User: The binder covers an arginine-rich surface, made of a helix and its neighbouring loops and strands, on 2-amino-4-hydroxy-6-hydroxymethyldihydropteridine diphosphokinase from a Gammaproteobacteria bacterium.

The target sequence is: MTQVYVSVGSNIEKTANIRFAIRMLRRRYGVLTLSRIYESVAVGFDGGNFYNLVVGFDTQSSAFSVIRSLHRLEKLRKRTRQGQKFISRTLDLDLLLYGNRITCRGRLRLPRDEISKYAFVLLPLAEIAPTQQQLLTKRQYRSLWKAFDDSAQRLWPVRLRHY

The starting minibinder, 79 residues long, is: SIIEEFVEKALEKIKKLKKKGKPVEFTVELSDGSKYTVEIDAEELSKASDDNLELDFMDEDGNLYYLVKKDGEISGESL

Here is the predicted structure of the unmutated complex.
């Protein structure tokens, strides 16, 4: 069994897409550890706020199999508008950590760089994996969050019913 | 074809693998020099045959692919 952490994000039909992601991940991988859901302002484009959380689970699936499963869930929630793909982030699923695996092959990066860059990744990860160490620094994720400068990345918890 | 060469070489590697109850990773190098990293789950490894194969694999640039061979038909997708 390998411990896995996945980032879940949505800025369109956020409640429905977050519930969908949690339901499908639970069906496929069994027992999930869920962070709180956080709301934040969209970075890099003019859009609605995001909801974000981190999900943890144990699996016997390979890292590539997990990535494929996440990709399929994202595709199920994509929209087409006027014969064009709708490009906004209806559901965004990223594999953050796969046990102690380190992979830096082009676009595939484990651990994900976003963990140390974005409050909307680090805070929920530190919430459910506070004592787990970042592989390169050996610092616990709760300590990384305490040191994180979130002054330009404000986020706040939200509550959803029934997920 | 290059896809058929990939499948043949992947199956050769799979036949040599012992079932361990955990994912297995191996490399396939094709005649054109291209290299792929393949991962296969223990469950899928136990099902693997010339007529029933599902593979996740990655090229040298980190692009991920999924290939299915069933009943002589090969299909695939990029991720």
């Amino acid at each position: 069994m390998t411990q896995v952490y996945v980032s879940v994000g949505s800025n369109i039909e956020k409640t429905a897409n977050i519930r969908f992601a949690i339901r499908m991940l639970r069906r496929r991988y069994g027992v999930l550890t869920l962070s709180r859901i956080y709301e934040s302002v969209a970075v890099g484009f003019d859009g609605g706020n995001f909801y974000n959380l981190v999900v943890g689970f144990d699996t016997q699936s390979s890292a590539f199999s997990v990535i494929r499963s996440l990709h399929r869930l994202e595709k199920l929630r994509k929209r087409t508008r006027q014969g064009q793909k709708f490009i906004s982030r209806t559901l965004d699923l990223d594999l953050l950590l796969y046990g102690n695996r380190i992979t830096c092959r082009g676009r595939l990066r484990l651990p994900r760089d976003e963990i140390s860059k974005y409050a909307f990744v680090l805070l929920p990860l530190a919430e459910i994996a506070p004592t787990q160490q970042q592989l390169l620094t050996k610092r616990q994720y709760r300590s990384l969050w305490k040191a994180f400068d979130d002054s330009a990345q404000r986020l706040w918890p939200v509550r959803l019913r029934h997920y | 074809s290059i896809i058929e060469e990939f499948v043949e070489k992947a199956l050769e590697k799979i036949k040599k693998l012992k079932k361990k109850g955990k994912p297995v990773e191996f490399t396939v190098e094709l005649s054109d020099g291209s290299k792929y990293t393949v991962e296969i789950d223990a469950e899928e490894l136990s099902k693997a045959s010339d007529d029933n194969l599902e593979l996740d694999f990655m090229d040298e640039d980190g692009n991920l692919y999924y290939l299915v061979k069933k009943d002589g038909e090969i299909s695939g997708e990029s991720l």

How do they meet?

Advisor: The binder's strands lie across the target's F64 and R68, flanked by the target's Q60 to S62 loop and its R72, R101, R105 and R107. All structures here are computed, and each effect on binding is a prediction from the modelled interface, not a measurement. Each trial is compared with the baseline, the best design so far.

User: What about E to F at position 39 and D to A at position 41?

Advisor: On strand 2, E39 touches the target's S62 to F64 and pairs with its R101, while loop residue D41 hydrogen-bonds to its S62. The variant ranks far lower, with no reliable placement on the target. Added bulk or lost polar contacts could be responsible.

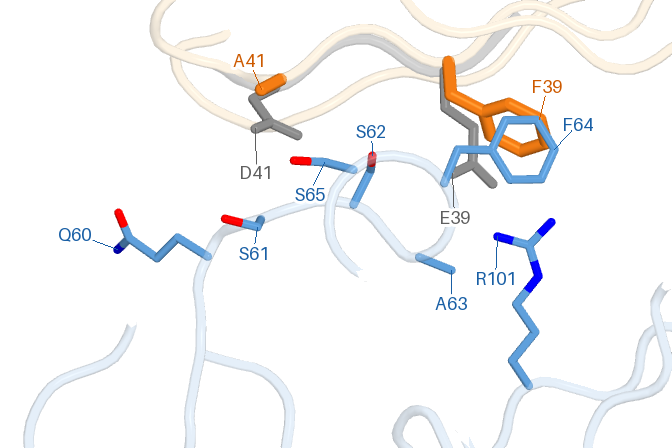
E to F at position 39 and D to A at position 41, overlaid on the baseline pose near target S62, F64 and R101, with old side chains gray, new ones orange and target residues blue. These views use one predicted model apiece and draw its polar contacts as dashes; only those that persist from model to model count as bonds in the text.

User: And A to P at position 42 with L to I at position 79?

Advisor: A42, in helix 2, has no lasting contact, and the terminal L79 rests on target R68 and H71. This pair ranks higher and becomes the baseline. I79 keeps those contacts, while P42 takes over from binder P23 against target Q60. Either side chain may fit more snugly.

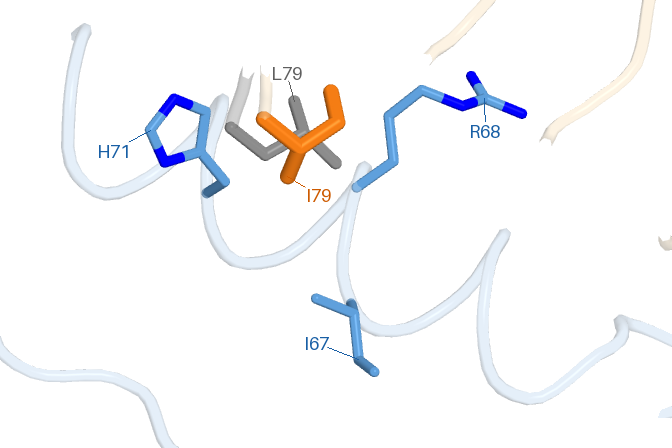
L to I at position 79, beside target I67, R68 and H71.

User: What of P to S at position 23 and E to A at position 39?

Advisor: Loop residue P23 touches target S62, and E39 reaches target S62, F64 and R101. The design ranks higher, so both mutations carry forward. S23 hydrogen-bonds to the target backbone at Q60 and S62, A39 retains the F64 contact, and binder D41 gains a hydrogen bond to target S61. Freeing a backbone NH and trimming a side chain may let the target loop settle in. The salt bridge from position 39 appears dispensable.

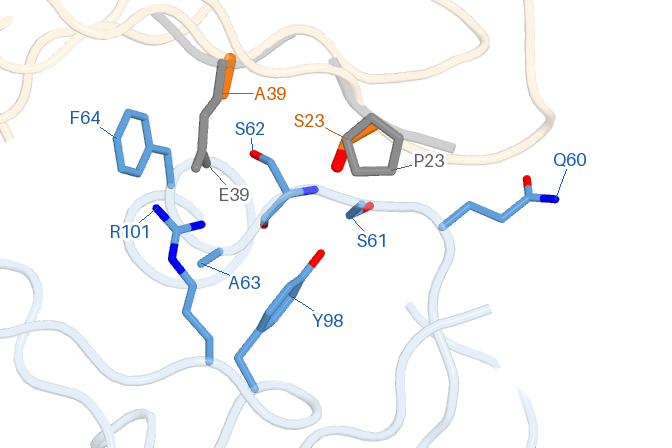
P to S at position 23 and E to A at position 39, near target Q60, S62 and F64.

User: How about D to R at position 56 and D to N at position 59?

Advisor: Both lie on strand 3, where D56 touches target F64 and pairs with R68, and D59 has a backbone hydrogen bond with target R105. The result ranks far lower and lacks a dependable pose. Repulsion between the new arginine and target R68 is a likely cause.

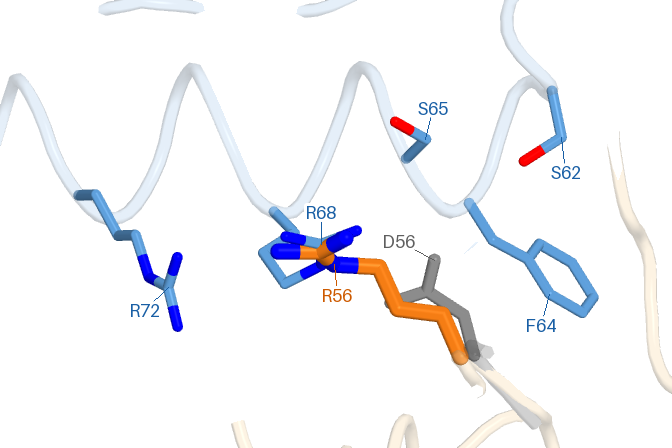
D to R at position 56, overlaid on the baseline pose near target F64 and R68.

User: S to A at position 23, with I to V at position 79?

Advisor: S23 bonds to target Q60 and S62, while I79 contacts target R68, H71 and R107. The ranking is about level, so the baseline stays. A23 loses the S62 hydrogen bond but keeps the backbone bond to Q60, suggesting the hydroxyl is optional. V79 preserves the isoleucine's contacts.

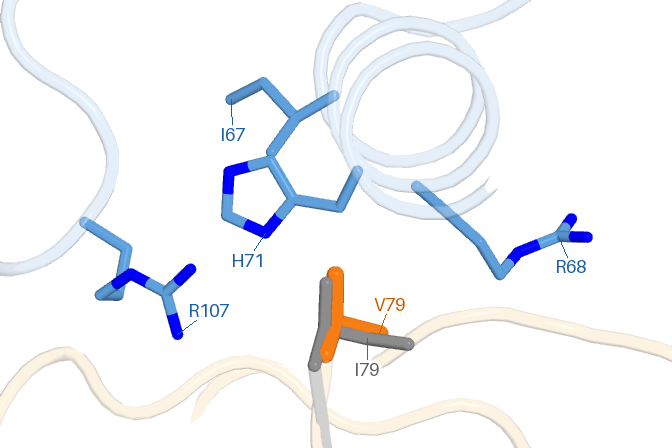
I to V at position 79, beside target R68, H71 and R107.

User: What happens with A to R at position 39 and D to G at position 41?

Advisor: A39 sits against target F64, and D41 hydrogen-bonds to target S61, S62 and S65. This ranks far lower, with no trustworthy complex. As in the first trial, a large residue at 39 accompanies the loss of D41, so crowding and lost bonds remain inseparable explanations.

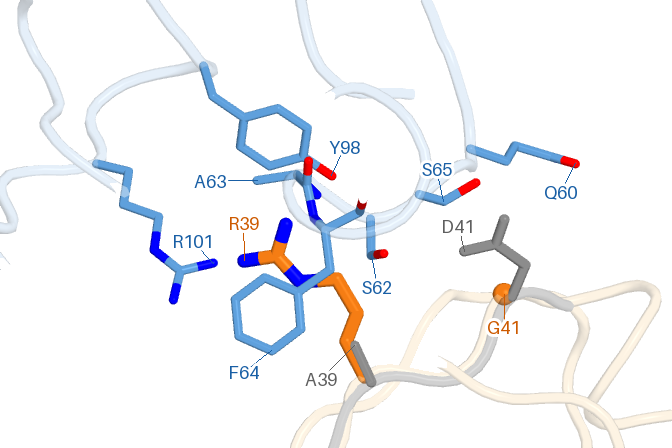
A to R at position 39 and D to G at position 41, overlaid on the baseline pose near target S62, F64 and R101.

User: And G to D at position 62 with Y to W at position 66?

Advisor: On strand 4, G62 bonds backbone to backbone with target R107, and Y66 lies against target R68 and R72. The rank is essentially unchanged, and neither is kept. D62 trades the backbone bond for a salt bridge to target R105, perhaps an even exchange, while W66 covers the same arginines as tyrosine.

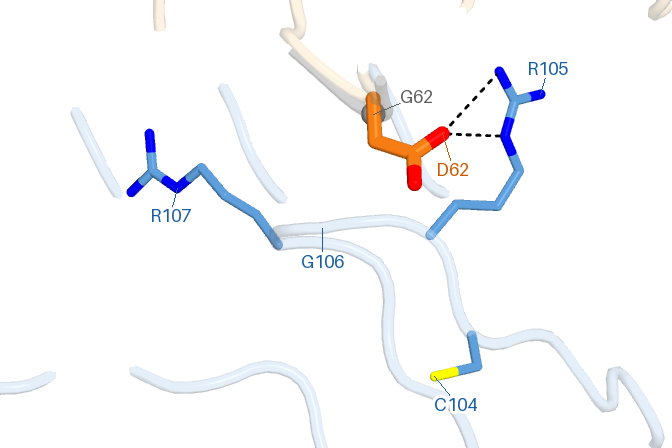
G to D at position 62, near target R105 and R107.

User: What about E to P at position 77 and I to L at position 79?

Advisor: E77, on strand 5, pairs with target R72, and I79 meets target R68, H71 and R107. The variant ranks lower. Neither new residue holds a steady contact, and binder D41 loses a hydrogen bond to target S62. Leucine did make contact in the starting design, so proline may be disturbing this end of the chain besides removing a charge.

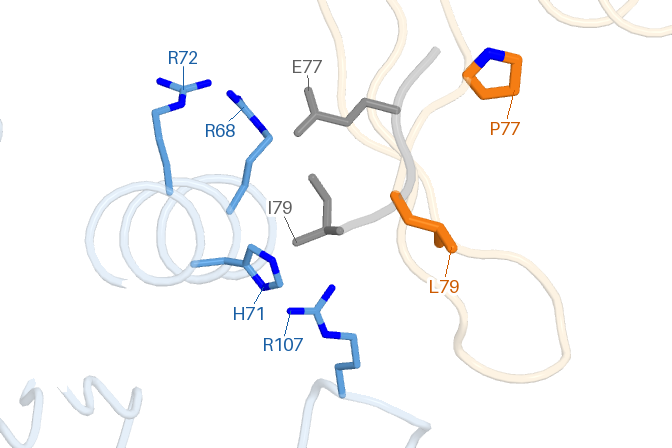
E to P at position 77 and I to L at position 79, near target R68, H71 and R72.

User: K to Q at position 22, plus G to V at position 62?

Advisor: Loop residue K22 only grazes target Q60, and G62 has its backbone bond to target R107. Together the mutations rank far lower, leaving the placement uncertain. Since aspartate is tolerated at 62, valine's branching next to the backbone may be the difficulty, though it is not tested alone.

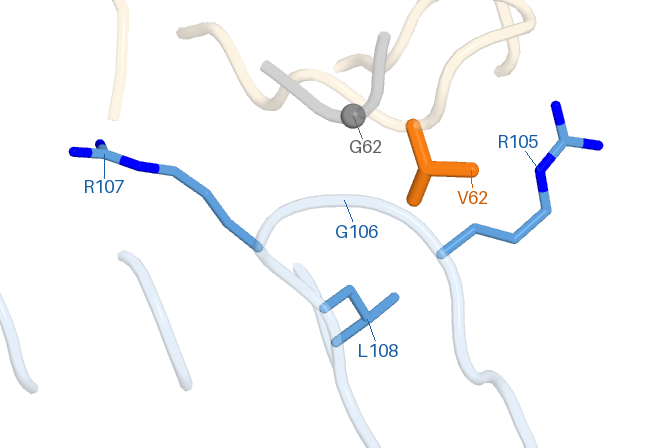
G to V at position 62, near target R105, G106 and R107.

User: How do F to L at position 57 and Y to I at position 66 fare?

Advisor: F57, on strand 3, brushes target F64, while Y66 spans target R68 and R72. They rank lower. L57 remains marginal, I66 reaches only R68, and binder E77 loses target R72, although binder E54 gains a salt bridge to R68. An aromatic ring may help hold R72 in position.

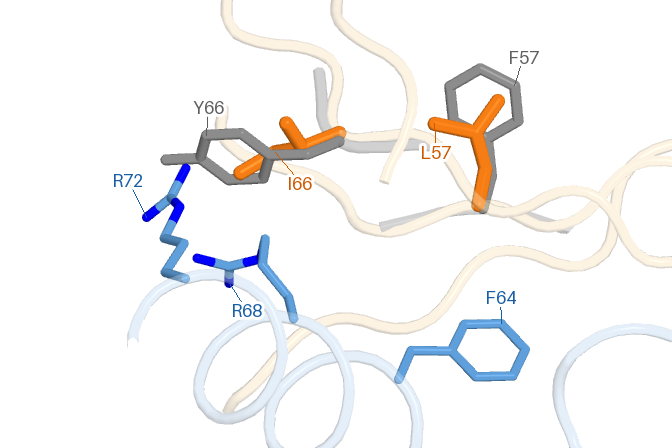
F to L at position 57 and Y to I at position 66, near target F64, R68 and R72.

User: And Y to A at position 66 with E to Q at position 77?

Advisor: Both original residues contact target R72, and Y66 also covers R68. This design ranks lower. A66 scarcely reaches R68 and Q77 has no stable partner, which suggests that the ring, the charge or both matter.

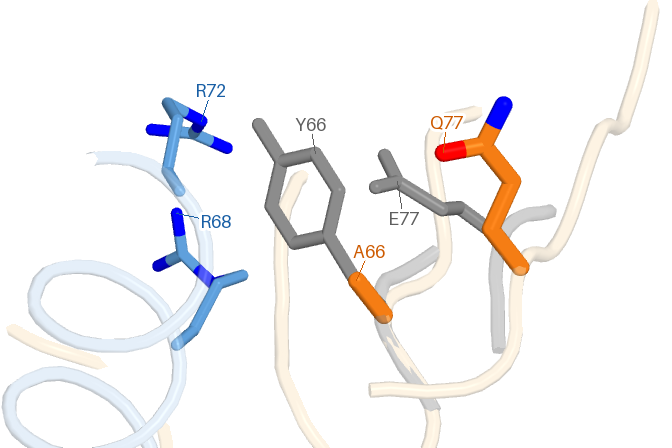
Y to A at position 66 and E to Q at position 77, near target R68 and R72.

User: What of E to L at position 25 and M to K at position 58?

Advisor: E25, on strand 1, pairs with target R101. M58, on strand 3, nestles among target F64, R105 and L108. The pair ranks far lower, without a credible pose. Losing the salt bridge could explain it, as could placing a positive charge in a greasy patch beside an arginine.

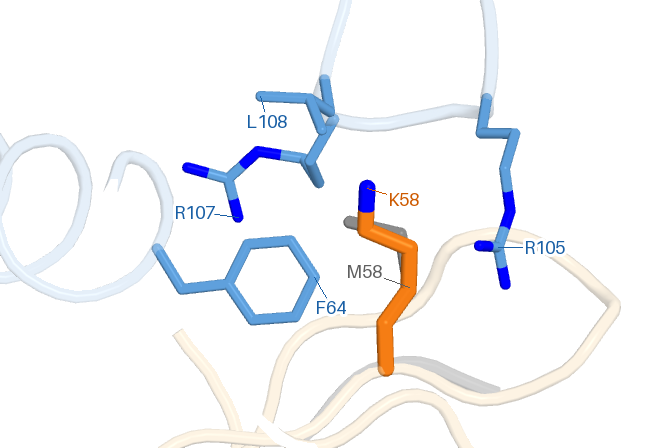
M to K at position 58, overlaid on the baseline pose near target F64, R105 and L108.

User: E to R at position 25, with P to R at position 42?

Advisor: E25 pairs with target R101, and P42 leans on target Q60. This ranks far lower, and no clear arrangement emerges. Extra arginines plausibly repel an already positive surface.

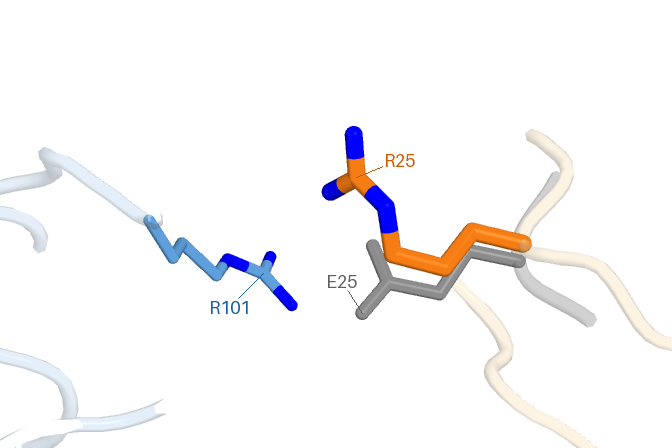
E to R at position 25, overlaid on the baseline pose near target R101.

User: What about E to K at position 25 and E to R at position 77?

Advisor: These glutamates pair with target R101 and R72, respectively. Reversing both charges ranks far lower, with no reliable docking, probably because two attractions become repulsions.

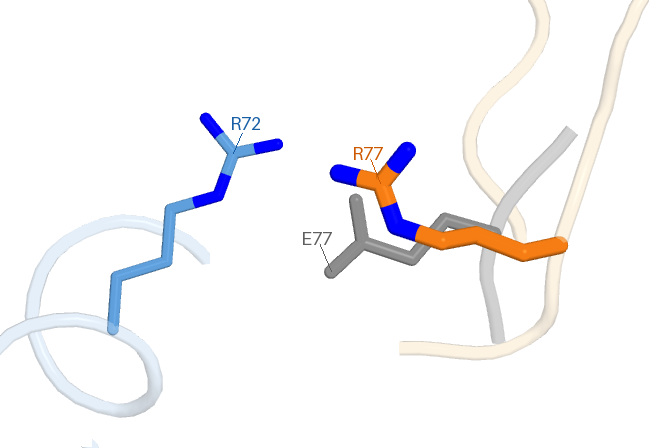
E to R at position 77, overlaid on the baseline pose near target R72.

User: And G to S at position 21 with T to Y at position 37?

Advisor: Loop residue G21 has a backbone bond to target Q60. T37, on strand 2, touches target F64 and hydrogen-bonds to R105. The variant ranks about the same and is not kept. S21 retains its bond, Y37 lies against F64 and R105, and binder D41 loses a bond to target S62. New packing may offset the lost hydrogen bonds.

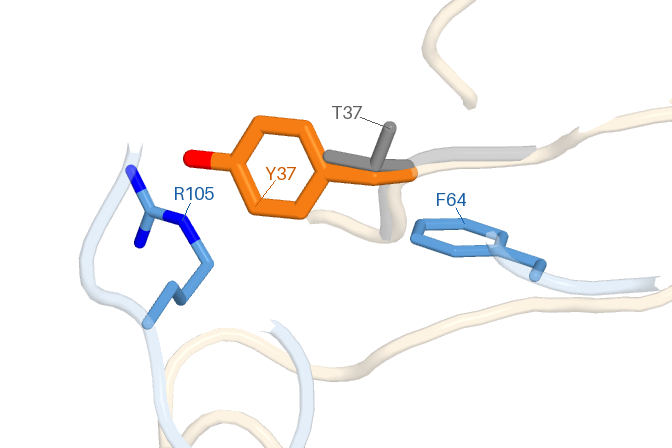
T to Y at position 37, beside target F64 and R105.

User: How about G to L at position 21 and M to L at position 58?

Advisor: G21 bonds to target Q60, and M58 fits among target F64, R105 and L108. The design ranks far lower and cannot be placed with confidence, so no contacts explain the drop. Leucine may fit worse than flexible methionine, or be too bulky at 21, where serine is tolerated.

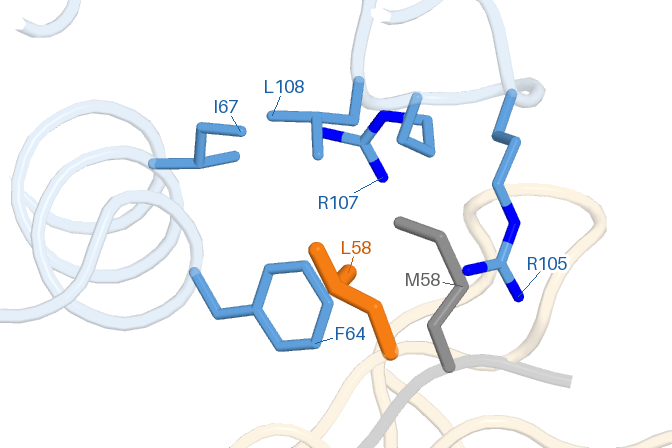
M to L at position 58, overlaid on the baseline pose near target F64, R105 and L108.

User: D to Q at position 56, with E to D at position 77?

Advisor: D56 touches target F64 and pairs with R68, and E77 pairs with target R72. This ranks lower. Q56 contacts target F64, S65 and R68, but both salt bridges disappear, as does a bond from binder D41 to target S62. New contacts from binder E54 to target R68 and binder I79 to target I67 apparently fail to compensate. Aspartate may be too short at 77.

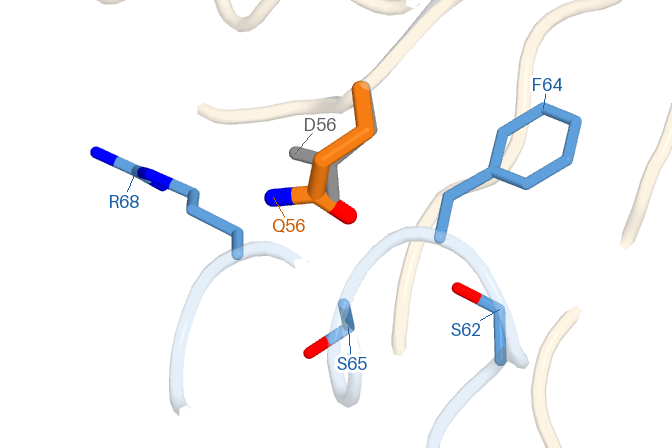
D to Q at position 56, near target F64, S65 and R68.

User: Which design is best overall, and what does this target want?

Advisor: The third trial's design ranks highest, carrying S23, A39, P42 and I79, and its interface is confidently predicted.

Its sequence is: SIIEEFVEKALEKIKKLKKKGKSVEFTVELSDGSKYTVAIDPEELSKASDDNLELDFMDEDGNLYYLVKKDGEISGESI

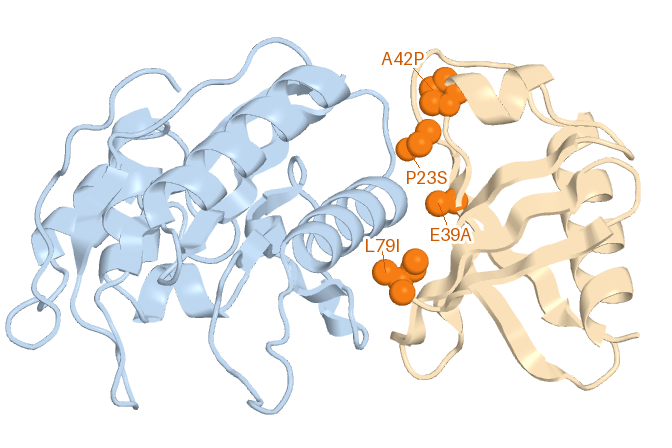
The final complex, with the target pale blue, the binder pale orange and side chains that differ from the start as orange spheres.

The predictions favor binder acids facing target arginines: E25 to R101, D56 to R68 and E77 to R72. Around target F64, they favor the binder's small A39, flexible M58 and hydrophobic L64, with threonine or tyrosine at 37. Along the target helix, they favor an aromatic residue at binder position 66 and isoleucine or valine at 79. Against the target's Q60 to S62 loop, they favor binder D41, P42 and serine or alanine at 23.

Because mutations come in pairs, these individual roles are inferences. The predictions argue against replacing the acids at 25, 56 and 77, especially with positive residues, adding bulk at 39 while removing D41, and losing the ring at 66. Lysine or leucine at 58 and valine at 62 also appear best avoided.